Mutating a minibinder against corrinoid adenosyltransferase

The target is a bacterial corrinoid adenosyltransferase.

Target sequence: MKTFNKRGDGGETSLLYGGRVPKNDPHCEAYGTIDEAVSALGLARALVRKERVQDILQDIQPELFIVGSEMATLAEQYHKLAAKHRVVTEEMVDRLETIIEELEGDMEMPKTFIMPGASPGAAALDLARTIIRRAERRAVALKKQNMLSNERVLHYLNRLADLIYTLARYEEG

Starting binder sequence: DEKIDKLVEKIVEILKNSGNKNKFQIIDEVADAFADYLGDEDDSEAMYFLAGANAYEVIEKFKDNVDKDSLRKYIKKLAEDD

Structure prediction before any mutation:
Amino acid sequence: MKTFNKRGDGGETSLLYGGRVPKNDPHCEAYGTIDEAVSALGLARALVRKERVQDILQDIQPELFIVGSEMATLAEQYHKLAAKHRVVTEEMVDRLETIIEELEGDMEMPKTFIMPGASPGAAALDLARTIIRRAERRAVALKKQNMLSNERVLHYLNRLADLIYTLARYEEG
Amino acid sequence: DEKIDKLVEKIVEILKNSGNKNKFQIIDEVADAFADYLGDEDDSEAMYFLAGANAYEVIEKFKDNVDKDSLRKYIKKLAEDD
């Protein structure tokens, strides 16, 4: 494989199942932010010290490929994606909630404002959380323009930010 | 067809040789195999998300028991929309 092929040099790219769009299309802003989130979670996973946090991140990072593929699919083509490939499900959201509840049972949540930066791993998790919240804003923009077929993407991203917050606090404690 | 068989053979090889590799190395290799199969007519950023999602599912379903016929059927289902 070559590192490059120059097809994107004109400022356009292809979405799944159709069409070329400008690289600043709302879909590209959305899945580009998911790409950032995957990288930020990778950084956090490299820096956290608690094995439980590492294990949870290993299970979560690959699910963002599913989210990204939905954001890279035009709403009118979503049925093609969903017919053959995994999409975000309620079970995926429920799993995030379960993990949060288990972590909360094993720790005391802070009662006051927390400034990010207590440790490298926790700091990286807090950075990843803010990137995930930006991805959520991009998903909301897609929904407002009738470009997001699966609203569970919104539920997933919202809950994921909650999970990463909880993981950052767990990593510190 | 012949492209599907080549993809299946490559994935079987990756999974059988995965004992010394971490999960993300395996995902990367399988996703690369999917990307090669799909071809690279454009910059493929969107394609790598789909390839990564497919790789994750393949690993979840087949890493502990690589059944070539079941894998071929699964891959054929994924490829029919191309």

All structures and all effects on binding described here are computed predictions, not measurements.

The first mutant changes D to E at position 42 and A to Y at position 46 of the starting binder, our initial baseline. Binder D42, in a loop, hydrogen bonds with target N5 and S14 and forms a salt bridge with target R20, while binder A46, in helix 3, rests against target L15 and L16. With these mutations applied, predicted binding is greatly reduced, and the baseline stands. E42 only grazes target R7, Y46 hardly reaches target S14, L16 and A72, and binder E45 leaves target Y31. The tyrosine may be too bulky for a spot where the helix lies close to the target, but its effect cannot be separated from that of the lost loop contacts.

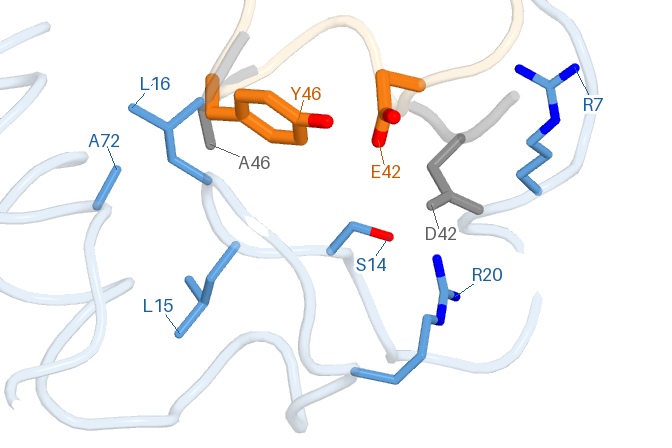
D42E and A46Y near target R7, S14, L15, L16 and R20, with old side chains in gray, new ones in orange and target residues in blue. Each close-up shows one of several predicted models, with close polar atoms joined by dashes; only those that persist from model to model count as bonds in the text.

The second mutant changes E to Y at position 60, in helix 3, where the glutamate forms a salt bridge with target R86. If this mutation were made, binding would be expected to suffer, so it is not kept. Y60 makes only glancing contact with the arginine. The likely cost is giving up a charge pair for a neutral ring that finds little to lie against.

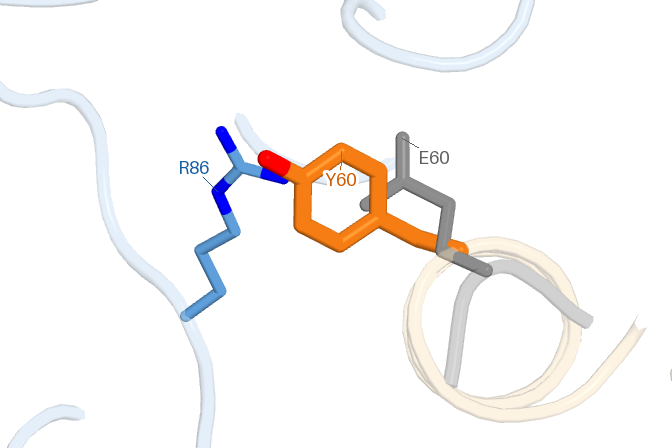
E60Y beside target R86.

The next mutant changes A to G at position 46, removing the methyl group that touches target L15 and L16. In that event, predicted affinity stays about the same, and the baseline keeps alanine. G46 just brushes target L16 and A72. Nearby, binder D43 takes over from D42 in pairing with target R20, and binder Y48 meets target F65. Either the methyl contributes little or these shifts make up for it.

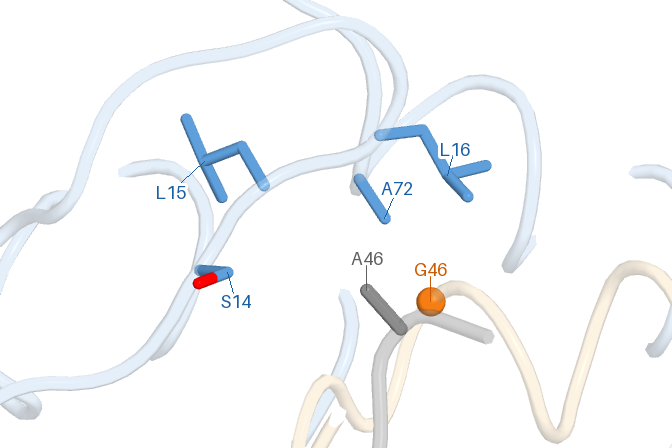
A46G with target S14, L15, L16 and A72.

One turn along helix 3 comes L to M at position 50, where the leucine lies against target L16 and H85. When introduced into this binder, the mutation has little effect on predicted binding and is not carried forward. M50 keeps both partners and adds target Y17, while binder D82 reaches target K80 and K84. Either hydrophobic side chain seems to serve, and extra contacts do not necessarily make a better design.

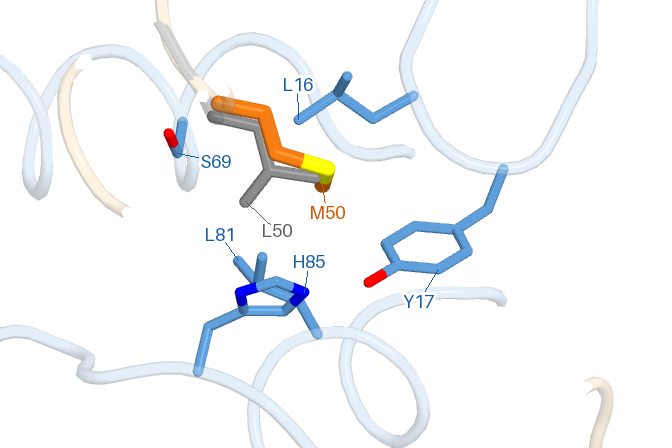
L50M among target L16, Y17, S69, L81 and H85.

The fifth mutant changes N to D at position 54, in helix 3, where the asparagine hydrogen bonds with target H85. With this mutation applied, predicted binding is enhanced, and the mutant becomes the baseline. D54 keeps the hydrogen bond, binder E57 gains a salt bridge with target R86, and binder Y48 settles against target F65. Aspartate has nearly the shape of asparagine but carries a negative charge, which plausibly suits both the histidine and its positive neighbors, target K84 and R86.

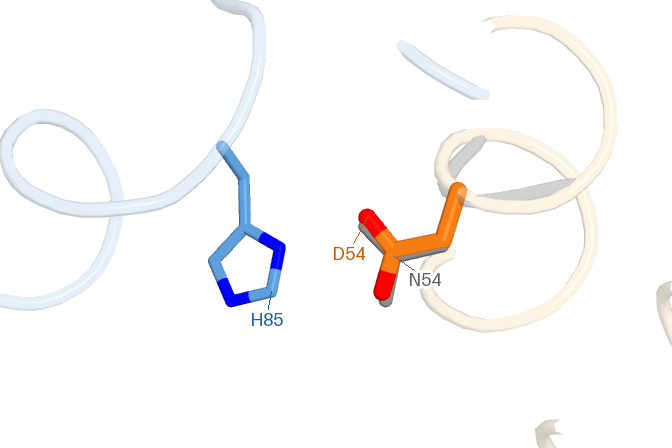
N54D beside target H85.

The next mutant combines F to K at position 49 with K to L at position 77. Binder F49, in helix 3, sits among target Y31, I34, D35, F65, G68 and S69, whereas binder K77, in helix 4, only skims target A83 and K84. If both mutations were made, binding would be expected to be severely compromised, and neither is kept. K49 forms a salt bridge with target D35 but gives up target Y31, I34 and F65, and binder Y48 also loses target F65. L77 stays at the margin. The loss probably comes from taking an aromatic ring out of a largely hydrophobic pocket, where a charge pair is a poor substitute, although neither mutation is tested alone.

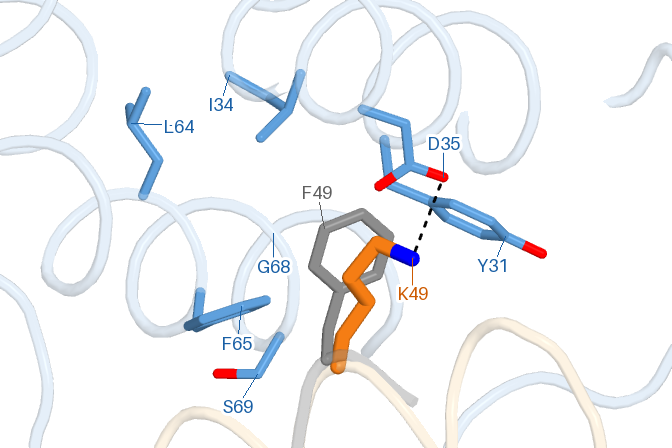
F49K among target Y31, I34, D35, F65, G68 and S69.

The seventh mutant changes D to Y at position 42. In the current baseline, this loop aspartate is only in faint contact with target R7 and S14. In the event of this mutation, affinity is predicted to increase, and Y42 joins D54 in the baseline. The tyrosine lies against target M1, while binder E41 loses its backbone hydrogen bond to target R7. A ring against a methionine may be worth more than an aspartate with no firm partner. Notice that the original contacts of D42 have already faded before this mutation, so a position has to be judged in its current setting.

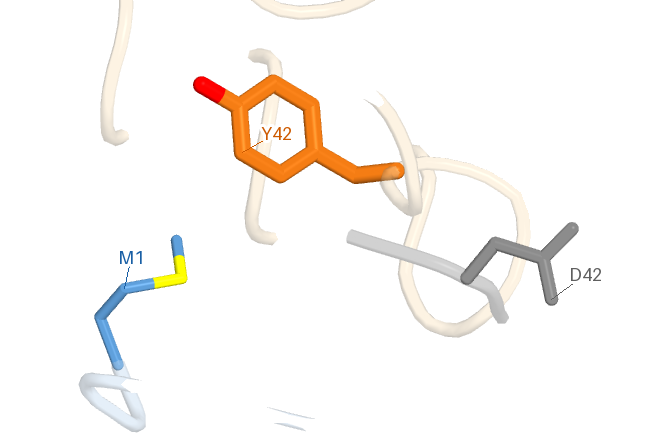
D42Y with target M1, the old binder superimposed on the new pose.

Next come M to E at position 47 and D to L at position 54, both in helix 3. M47 scarcely touches target L16, and D54 hydrogen bonds with target H85. When introduced together, these mutations impair predicted binding, and the baseline is unchanged. E47 remains on the fringe of target L16. L54 leans on target H85 without a hydrogen bond, and binder E57 loses its salt bridge with target R86. This fits a preference for a polar, ideally acidic, residue at position 54, though the new charge at position 47 may share the blame.

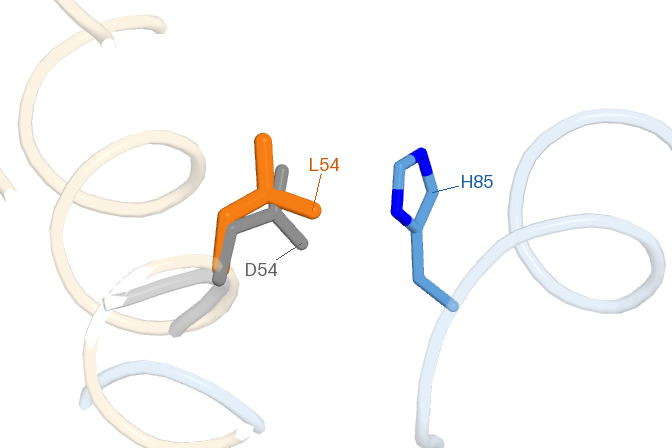
D54L beside target H85.

The ninth mutant alters two loop residues, D to I at position 43 and E to D at position 80. D43 lies against target R7 and forms a salt bridge with it, while E80 only grazes target K84. With these mutations applied, predicted binding is sharply reduced, and both are dropped. The mutant cannot be placed on the target with confidence, so there are no new contacts to interpret. Losing the charge pair with target R7 is a reasonable suspect, but that remains a guess.

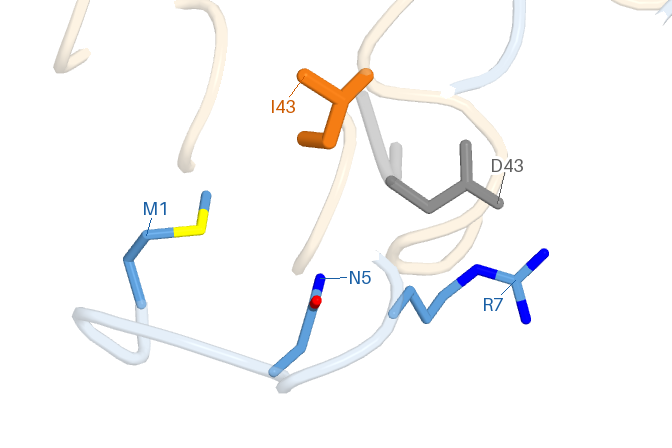
D43I with target M1, N5 and R7, the mutant superimposed on the earlier design's pose.

The next mutant changes F to L at position 24 and Y to L at position 74. F24, in helix 2, contacts target R45, Q58, Q61 and P62, and Y74, in helix 4, has no consistent partner on the target. If these mutations were made, binding would be expected to improve, and both enter the baseline. L24 keeps target R45, Q58 and P62, and L74 still makes no lasting contact. Backbone hydrogen bonds appear between binder D40 and target R7 and between binder K77 and target K84, while binder E57 loses its salt bridge and binder L78 leaves target K84. Smaller side chains may let the binder seat itself differently, but the local contacts do not explain the gain or show which mutation supplies it.

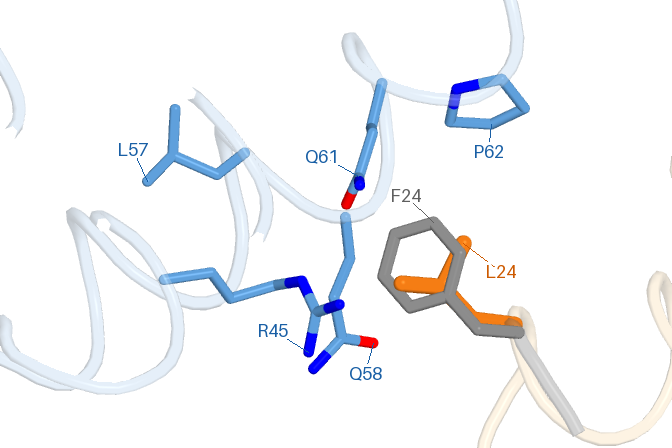
F24L among target R45, Q58, Q61 and P62.

The eleventh mutant changes E to D at position 60, shortening the side chain that pairs with target R86. In that event, affinity is predicted to stay roughly where it is, and E60 remains. D60 preserves the salt bridge and rests against the arginine, and binder S44 gains a hydrogen bond to the backbone of target S14. Set beside the tyrosine mutant, this suggests that charge matters more here than length.

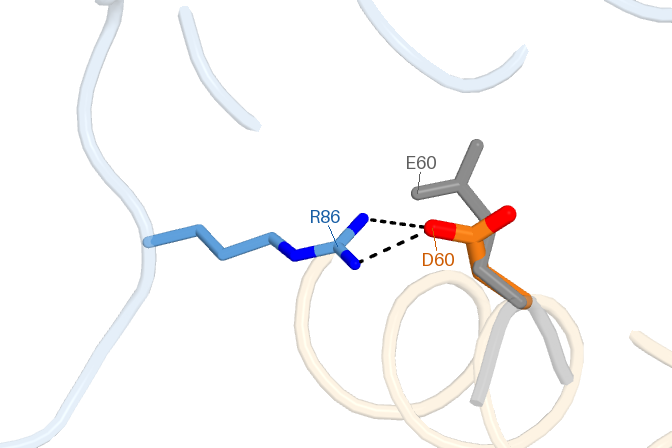
E60D beside target R86.

In helix 2, K to E at position 23 reverses the charge of a residue that forms a salt bridge with target D59. When introduced into this binder, the mutation has no appreciable effect on predicted binding, and the baseline keeps lysine. E23 now places a negative charge near target D59, which ought to be unfavorable. Perhaps water screens this pair, so that neither attraction nor repulsion counts for much.

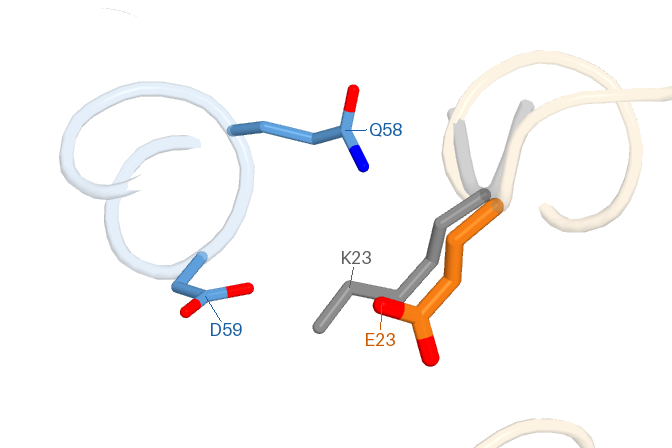
K23E with target Q58 and D59.

The next mutant pairs I to F at position 27, in helix 2, with Y to R at position 48, in helix 3. I27 touches target P62, and Y48 touches target F65. With both applied, predicted binding is enhanced, and this mutant becomes the baseline. F27 spans target P62 and F65, while R48 stays against target F65 and adds a salt bridge with target D35. Binder Y56 gains hydrogen bonds to target E63 and R95, binder A53 leaves target F65, and the salt bridge with target R86 passes from binder E60 to E57. The larger ring probably covers more hydrophobic surface, and the arginine reaches target D35 with binder F49 still in its pocket, which K49 could not offer. Either mutation, or both, could be responsible.

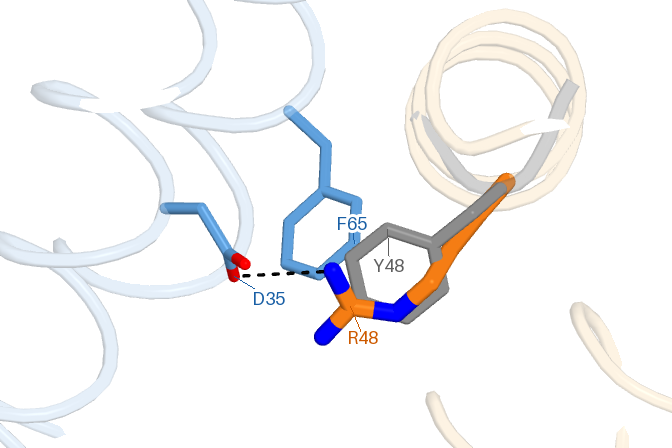
Y48R with target D35 and F65.

The fourteenth mutant changes E to Q at position 57, in helix 3, where the glutamate lies along target R86 and pairs with its charge. If this mutation were made, predicted binding would be essentially untouched, so E57 stays. Q57 hydrogen bonds with the backbone of target R86, binder E60 regains its salt bridge with that arginine, and binder Y56 loses its hydrogen bond to target R95. The two glutamates appear able to cover for each other.

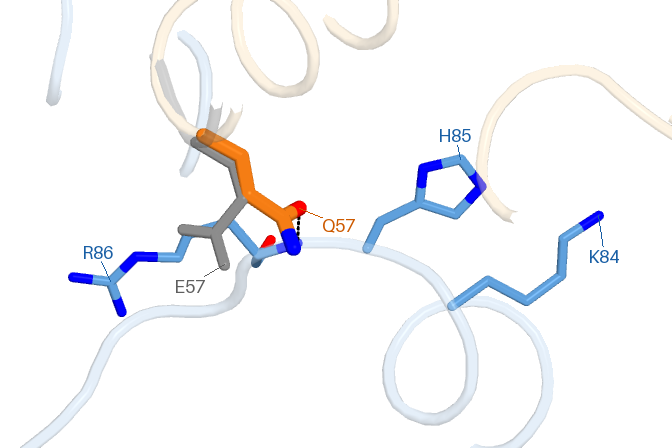
E57Q with target K84, H85 and R86.

The next mutant changes D to Y at position 36, in helix 2, where the aspartate lightly brushes target M1. In the event of this mutation, affinity is predicted to decrease, and the baseline stands. Y36 finds no stable partner on the target, and binder K77 loses its backbone hydrogen bond to target K84. The contacts at position 36 do not explain the result, and the effect may be indirect.

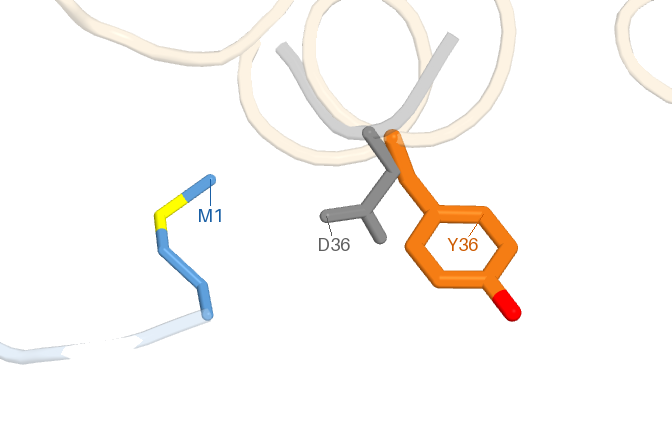
D36Y with target M1.

The best design overall carries F24L, I27F, D42Y, Y48R, N54D and Y74L. It is predicted to bind far better than the starting binder, and its interface is modelled with confidence.

Final binder sequence: DEKIDKLVEKIVEILKNSGNKNKLQIFDEVADAFADYLGDEYDSEAMRFLAGADAYEVIEKFKDNVDKDSLRKLIKKLAEDD

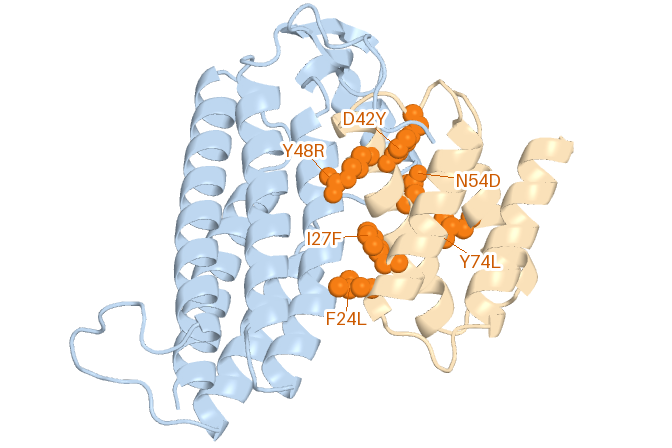
The whole final complex, with the target in pale blue, the binder in pale orange and the side chains that differ from the start as orange spheres.

For this target, the predictions favor a hydrophobic face on binder helix 3. They point to an aromatic ring at position 49 for the pocket around target Y31, I34 and F65, a small residue at position 46, and leucine or methionine at position 50 against target L16. Binder Y56 extends this face to target P62 and I66 while hydrogen bonding with target E63 and R95. Helix 2 adds L24 and F27 around target P62, though each arrives with a companion mutation, and tyrosine at loop position 42 is favored against target M1.

Around that core, the predictions mostly favor complementary charges: aspartate at binder position 54 beside target H85 and its basic neighbors, an acid at position 57 or 60 for target R86 and, less certainly, binder D43 for target R7 and binder R48 for target D35. The charge at binder position 23 matters little. The predictions argue against tyrosine at binder positions 36 and 60 and, on the evidence of paired mutations only, against bulk at 46, lysine at 49, and hydrophobic replacements for the aspartates at 43 and 54.